Fitting a nanobody to the helical face of a RelE/StbE toxin

This site asks a binder to cover exposed isoleucine and methionine side chains while accommodating the lysines, arginine and glutamate around them. Burying the greasy part can pay, but burying a charge without a partner is costly. The surface belongs to a bacterial type II toxin-antitoxin mRNA interferase toxin of the RelE/StbE family, and the binder is a nanobody.

Target sequence: MWQVLFTEKSEQEIKSSIKKGDISEDDMRVISIWIKQVKKHGPESLGQNSNWNDHALDRQWSGHRASNYSFNGRIIYRVDGKKIIVKVVRITPDHDYS

Starting nanobody: QVQLQESGGGSVQPGGSLTLSCAASGYTDDIIVVGWFRQAPGKENEGVAAIWELGGYITYADSVKGRFTISRDNAKDTVYLRMNSLKPEDTAIYYCASLSYDPDEQKEYDYWGQGTQVTVSS

Predicted starting complex, target first:
């Protein structure tokens, strides 16, 4: 069974983003669907729906992957055994910053 | 495959309190979010509050912040809306709704209760 874990930082990002309106109710639905999808079917299942645009990252994020929850919104995570560790949930339209 | 049943509606005077309950049954493990909605006569349905499986995050409409509290019974399947400081403007039919995970479904609330009337008479 797959587990999805959020770092303390990513939990704080979600709370702050909801309060600021950067994560809408529609975004919350998509993020929640993502969590259920990977819990039930594993992270490899994300490749079955091109809307996730799930892909490996490089450079400072080597060993991590990203999925889209919106046009500009990203979930950045890594897989550790049967655990999925979510490190970033935010709008990230460019690579200039982390 | 999810059934929702509201209860706890009634009539109160302005400034009064009511607590609504939403009991869920069926395939409740797939629920992503449970929300309360209301529809006043001649008005559009509006969201009031929601509680998310994700981290237990809670959202409120601005019109009810500080007066209404949504909560969930950890034993399960029942979501509550505590309504304090009720105003005549809160008079409406209140609906419980949920969205369940389904990879083929749209991202709209897909299960609705039958509604419970709340009347705040001046």

Every structure and outcome here comes from computation rather than from an assay. Numbering runs sequentially along each chain, with no antibody scheme.

At the start, the binder's CDR2 covers the hydrophobic patch around target Met28. CDR1 and CDR3 meet the helical stretch from target Arg29 to Lys40. Each round mutates the running best, and its mutations are dropped unless I say they are kept.

Round 1 tries Leu54Lys/Tyr101His, and the predicted interaction loses much of its strength against the starting design. In CDR2, Leu54 rests on target Met28 and Ile31. In CDR3, Tyr101 lies across target Ile33, Lys36, Gln37 and Lys40, hydrogen bonding to Gln37. The variant has no reliable placement, plausibly because a charge lands on greasy surface while the smaller ring covers less helix.

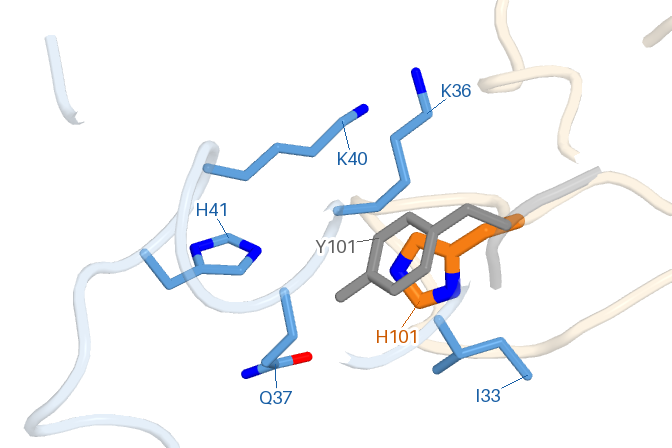
Tyr101His overlaid on the earlier pose near target Ile33 and Gln37, with the old side chain gray, the new one orange and target residues blue. Each close-up shows one of several predicted models, with close polar atoms joined by dashes; the text counts only contacts that most of the models share.

In round 2, the binder bearing Thr28Ile/Asp29Glu/Leu54Ile is predicted to underperform the start badly. In CDR1, Thr28 has no lasting contact and Asp29 makes a backbone hydrogen bond to target Lys36. Isoleucine branches closer to the backbone than leucine and may fit target Met28 and Ile31 poorly, but the new complex is too uncertain to tell.

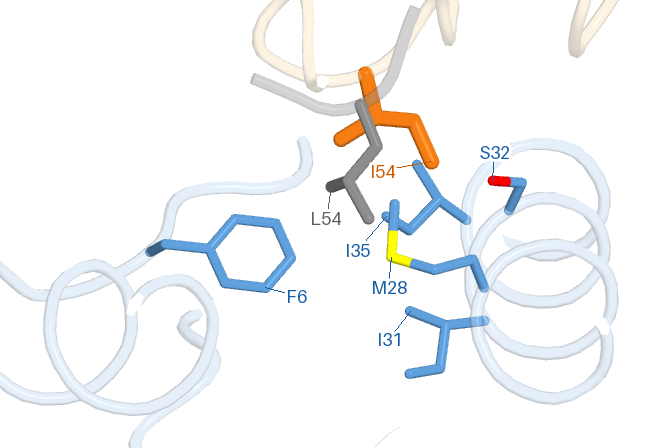
Leu54Ile beside target Met28, Ile31 and Ile35.

Introduced in round 3, Ile32Thr/Tyr57Glu/Tyr101His severely impairs predicted binding. Binder Ile32 sits against target Ser32 and Ile33. Tyr57, in CDR2, covers target Ile14, Lys15, Ile18 and Met28 and hydrogen bonds to the Glu11 backbone. All three loops give up hydrophobic surface at once, which may be why no clear pose emerges.

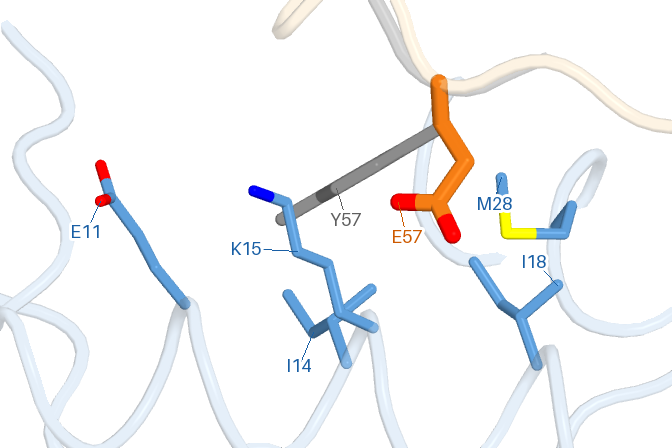
Tyr57Glu overlaid on the earlier pose near target Ile14, Ile18 and Met28.

With Asp30Asn/Leu54Gln/Tyr57Arg in round 4, the modelled interaction weakens sharply. Asparagine cannot keep the salt bridge from binder Asp30 to target Lys40, and the other two mutations bring strongly polar groups to the patch around target Met28. Either could explain why the variant cannot be placed convincingly.

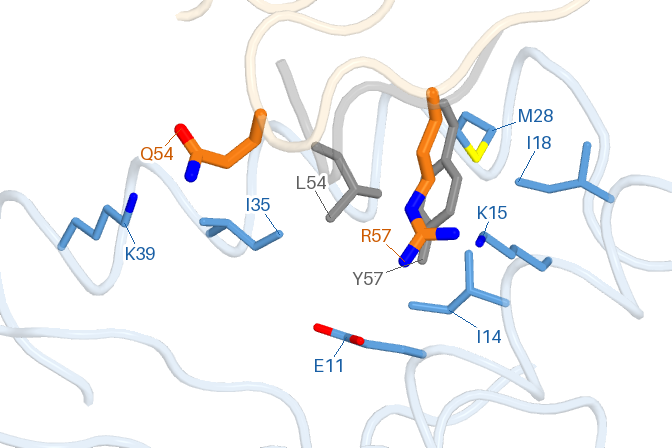
Tyr57Arg and Leu54Gln overlaid on the earlier pose near target Lys15, Ile18 and Met28.

The round 5 binder, bearing Asp30Glu/Ile32Val/Tyr101Met, is computed to fall far below the start. The mutations look mild: a longer acid facing target Lys40, one carbon fewer against target Ser32 and Ile33, and a flexible chain replacing a ring. Yet the pose becomes uncertain, suggesting that shape matters even when charge and greasiness are preserved.

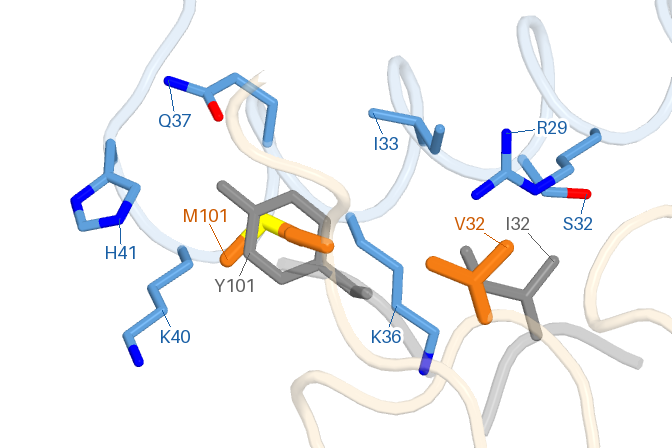
Tyr101Met and Ile32Val beside target Ser32, Ile33 and Gln37.

In round 6, Tyr57Asp/Tyr101Phe improves predicted binding. Both residues actually touch less: Asp57 keeps only target Met28, and Phe101 keeps target Ile33 and Gln37 without the hydrogen bond. However, the binder shifts. Its Pro103 now meets target Lys40, while its Asp104 takes over the Lys40 salt bridge from Asp30 and hydrogen bonds to target His41. That new CDR3 grip probably outweighs the losses. Both mutations are kept.

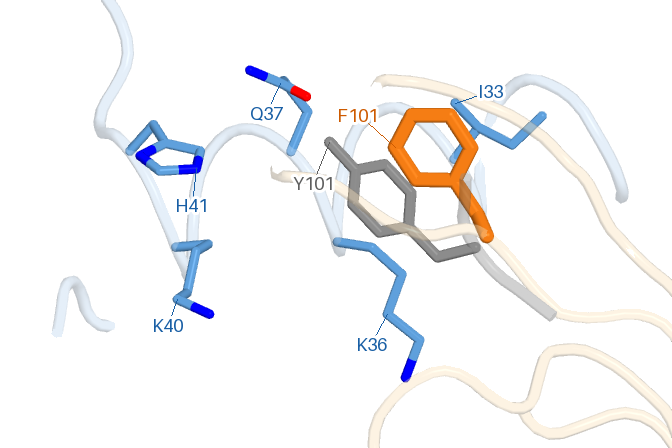
Tyr101Phe beside target Ile33, Gln37 and Lys40.

Round 7 brings Asp57Lys/Leu99Phe/Glu108Leu, and the predicted interaction is far weaker than that of the running best. In CDR3, Leu99 and Glu108 both lean on target Arg29, with Glu108 also pairing with its charge and touching target Ile33. No dependable pose remains. Replacing two acids and adding a lysine likely suits this basic surface poorly, and phenylalanine may crowd the arginine.

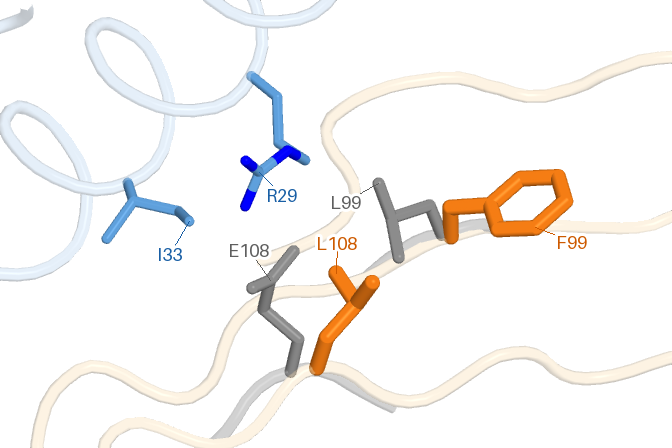
Glu108Leu and Leu99Phe overlaid on the earlier pose near target Arg29 and Ile33.

In round 8, the binder bearing Asp29Ser/Asp57Tyr/Gln106Leu is predicted to perform like the running best. Ser29 retains the backbone hydrogen bond to target Lys36, and Tyr57 reaches target Ile18 as well as Met28. In CDR3, Leu106 loses the glutamine's hydrogen bond to target Gln48, and neither it nor Phe101 sits firmly on target Gln37. Gains and losses may simply cancel.

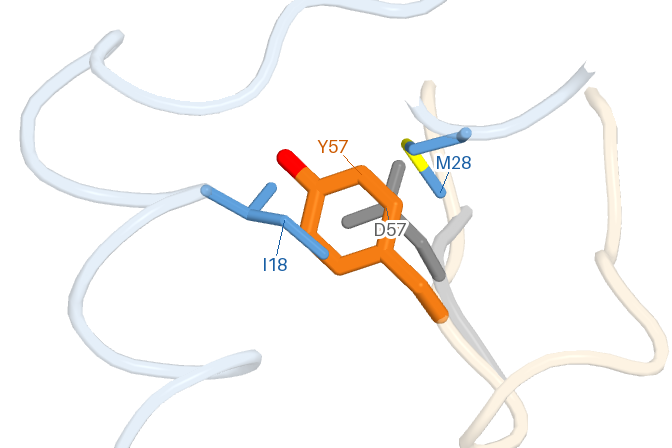
Asp57Tyr beside target Ile18 and Met28.

Introduced in round 9, Gly55Ala/Asp57Tyr greatly impairs modelled binding, leaving no trustworthy pose. Gly55 in CDR2 only grazes target Lys15. Since Tyr57 is tolerated in round 8, suspicion falls on the alanine: the loop may need a backbone conformation that glycine adopts more easily.

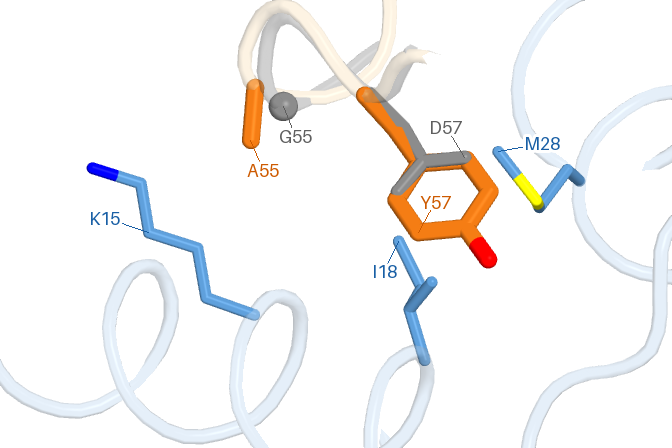
Asp57Tyr and Gly55Ala overlaid on the earlier pose near target Lys15, Ile18 and Met28.

With Ile32Val/Gly55Glu in round 10, the computed interaction loses a great deal of strength. Valine shortens the side chain resting on target Ser32, and glutamate replaces the CDR2 glycine. An acid near target Lys15 looks attractive, but no settled complex supports that pairing, and either mutation could be responsible.

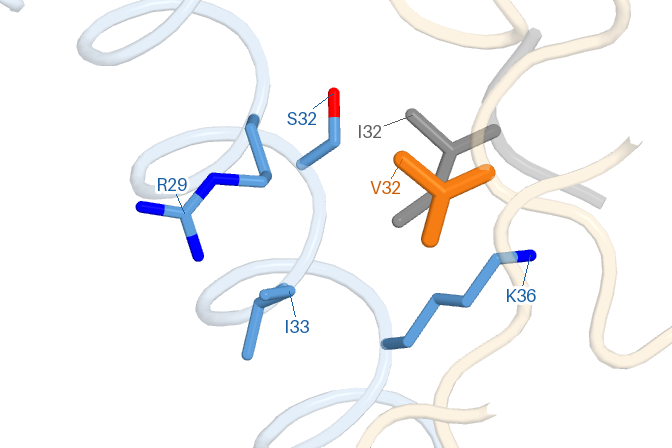
Ile32Val beside target Ser32 and Ile33.

The round 11 binder, bearing Glu53Arg/Phe101Tyr, underperforms the running best by a wide predicted margin. Glu53 in CDR2 forms a salt bridge with target Lys36, whereas Arg53 finds no stable partner. The binder moves, taking Tyr101 away from the helix to target Ile91. Tyrosine fits that helix in the starting design, so charge reversal is the likelier cause.

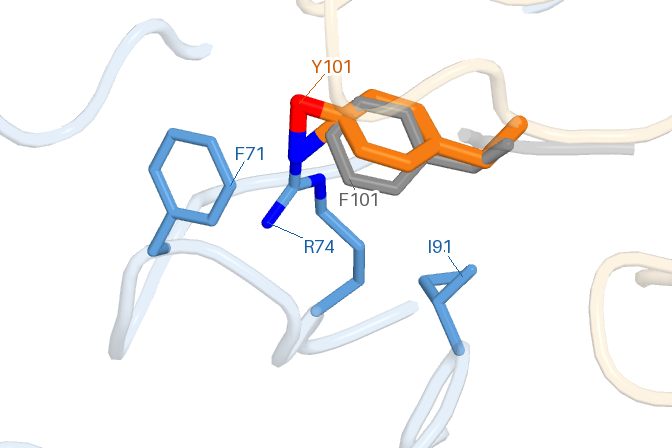
Phe101Tyr near target Phe71, Arg74 and Ile91, with the old binder overlaid on the new pose.

In round 12, Ile31Gln/Phe101Val/Pro103His strongly impairs predicted binding, and the placement becomes unreliable. Binder Ile31 only brushes target Lys36, but Phe101 and Pro103 together cover target Ile33, Gln37 and Lys40. Valine probably lacks the ring's reach, and losing proline may loosen CDR3.

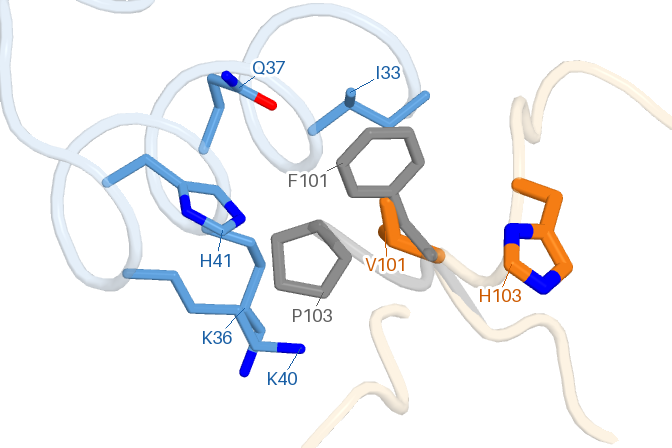
Phe101Val and Pro103His beside target Ile33, Gln37 and Lys40.

Round 13 tries Asp30Asn/Asp57Tyr/Asp110Leu, and the predicted interaction gains strength over the running best. Tyr57 adds target Ile18 to the Met28 contact. Binder position 30 still just skims target Lys36, and position 110 has no persistent contact before or after. Better hydrophobic coverage may help, but round 8 has it too, so contacts do not fully explain the gain. All three mutations carry forward.

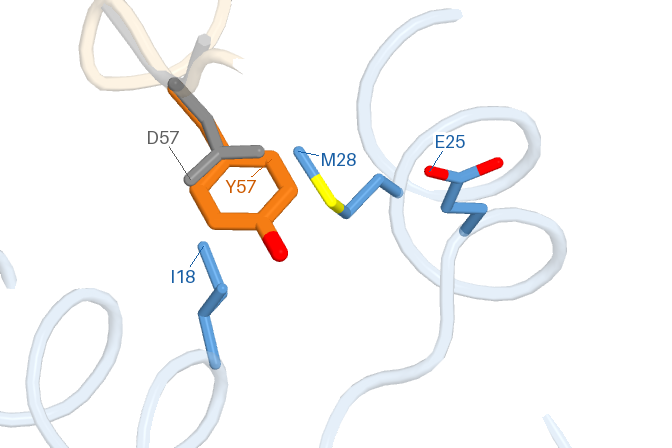
Asp57Tyr beside target Ile18, Glu25 and Met28.

In round 14, the binder bearing Trp52Met/Phe101His/Glu108Gln is expected to do far worse than the new running best. Trp52 in CDR2 spans target Glu25, Met28 and Arg29, while Phe101 covers target Ile33, Lys36 and Gln37. Shrinking both while neutralizing the acid paired with target Arg29 plausibly removes too much support, and no credible pose is found.

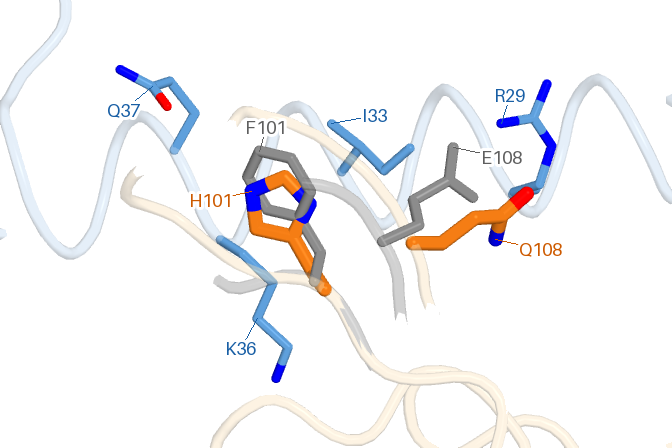
Glu108Gln and Phe101His overlaid on the earlier pose near target Arg29, Ile33 and Gln37.

Introduced in round 15, Trp52Phe/Asp104Ser impairs predicted binding. Phe52 holds target Glu25 and Met28 but no longer reaches Arg29. Ser104 makes only glancing contact with target Lys40 and His41, where aspartate offers a salt bridge and a hydrogen bond. Both losses could contribute.

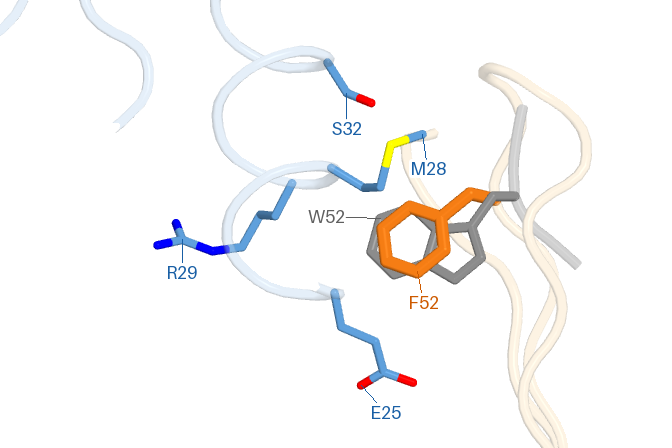
Trp52Phe beside target Glu25, Met28 and Arg29.

With Ile31Trp/Leu99Gln/Phe101Leu in round 16, the modelled interaction becomes much weaker. Trp31 gains a backbone hydrogen bond to target Lys36, Gln99 trades packing for a hydrogen bond to target Arg29, and binder Leu54 picks up target Ile14. However, Leu101 misses target Gln37, and binder Glu108 stops nestling against target Arg29 and Ile33. The new hydrogen bonds apparently cannot repay the lost fit.

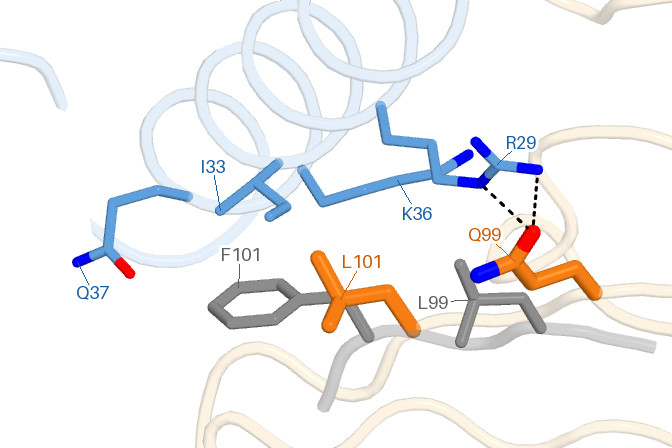
Phe101Leu and Leu99Gln beside target Arg29, Ile33 and Lys36.

The round 17 binder, bearing Trp52Ile/Gln106Tyr, is predicted to underperform the running best. Where Gln106 lightly touches target Gln37, Tyr106 lies against Gln37 and Asn49 and hydrogen bonds to Asn49 and the target's own Trp52. Binder Ile52, though, keeps only target Met28. Losing the broad indole seems to cost more than the tyrosine adds.

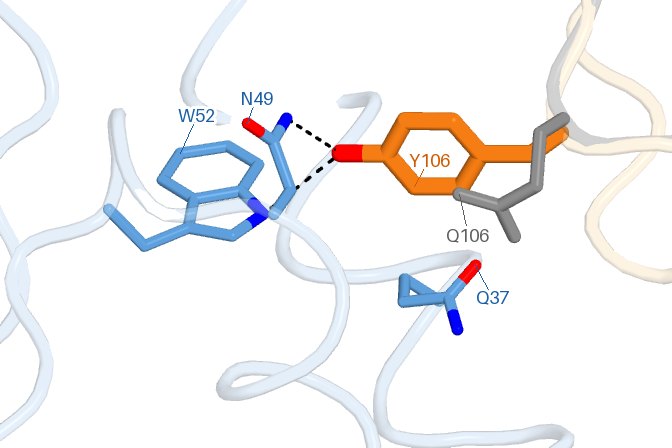
Gln106Tyr beside target Gln37, Asn49 and Trp52.

In round 18, Tyr57His/Phe101Tyr improves predicted binding. His57 still covers target Ile18 and Met28, and binder Leu54 now reaches target Ile14, perhaps given room by the smaller ring. Tyr101 keeps the phenylalanine's contacts and adds a hydrogen bond to target Gln37. Here a polar bond arrives without sacrificing packing, which may explain the gain. Both mutations are kept.

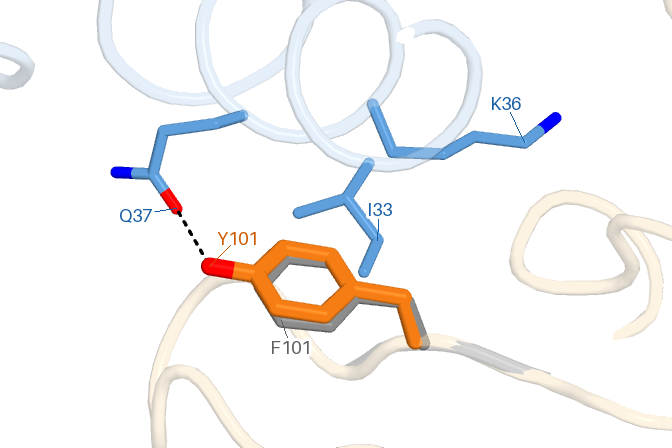
Phe101Tyr beside target Ile33, Lys36 and Gln37.

Round 19 tries Leu54Phe/Tyr101Gln/Asp104Phe, and the computed interaction drops far below the running best. Phenylalanine may be too bulky for the leucine's place among target Ile14, Met28 and Ile31. Gln101 gives up the ring on the helix, and Phe104 cannot keep the hydrogen bond to target His41. Without a well-defined pose, these remain guesses.

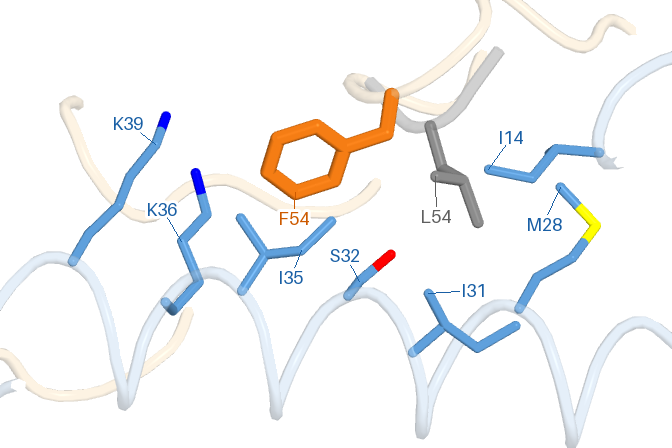
Leu54Phe overlaid on the earlier pose near target Ile14, Met28 and Ile31.

The best design overall comes from round 18 and is predicted to bind far better than the start. Its net changes are Asp30Asn/Tyr57His/Asp110Leu, since position 101 returns to tyrosine.

Final nanobody: QVQLQESGGGSVQPGGSLTLSCAASGYTDNIIVVGWFRQAPGKENEGVAAIWELGGHITYADSVKGRFTISRDNAKDTVYLRMNSLKPEDTAIYYCASLSYDPDEQKEYLYWGQGTQVTVSS

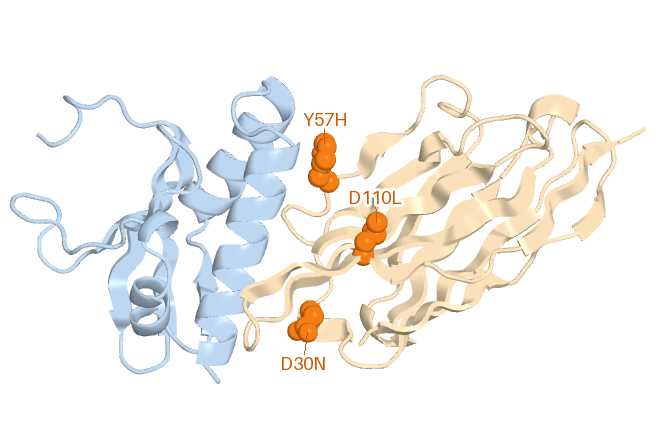
The final complex, with the target pale blue, the binder pale orange and side chains that differ from the start as orange spheres.

The predictions favor a binder that covers the patch around target Met28 with a broad Trp52, a Leu54 and a ring at position 57, although aspartate is tolerated there. Along the helix they favor tyrosine or phenylalanine at binder position 101, supported by Ile32, Leu99 and Pro103. Polar partners complete the fit: binder Glu53 with target Lys36, Glu108 with target Arg29, Asp104 with target His41 and Gln106 with target Gln48, plus backbone hydrogen bonds between CDR1 and target Lys36.

They disfavor shrinking binder Trp52 or Ile32, replacing Leu54 or Gly55, putting histidine or a nonaromatic residue at 101, adding positive charge to CDR2, and removing the acids at 53, 104 or 108. Because every mutation arrives alongside others, each of these preferences is an inference from combinations.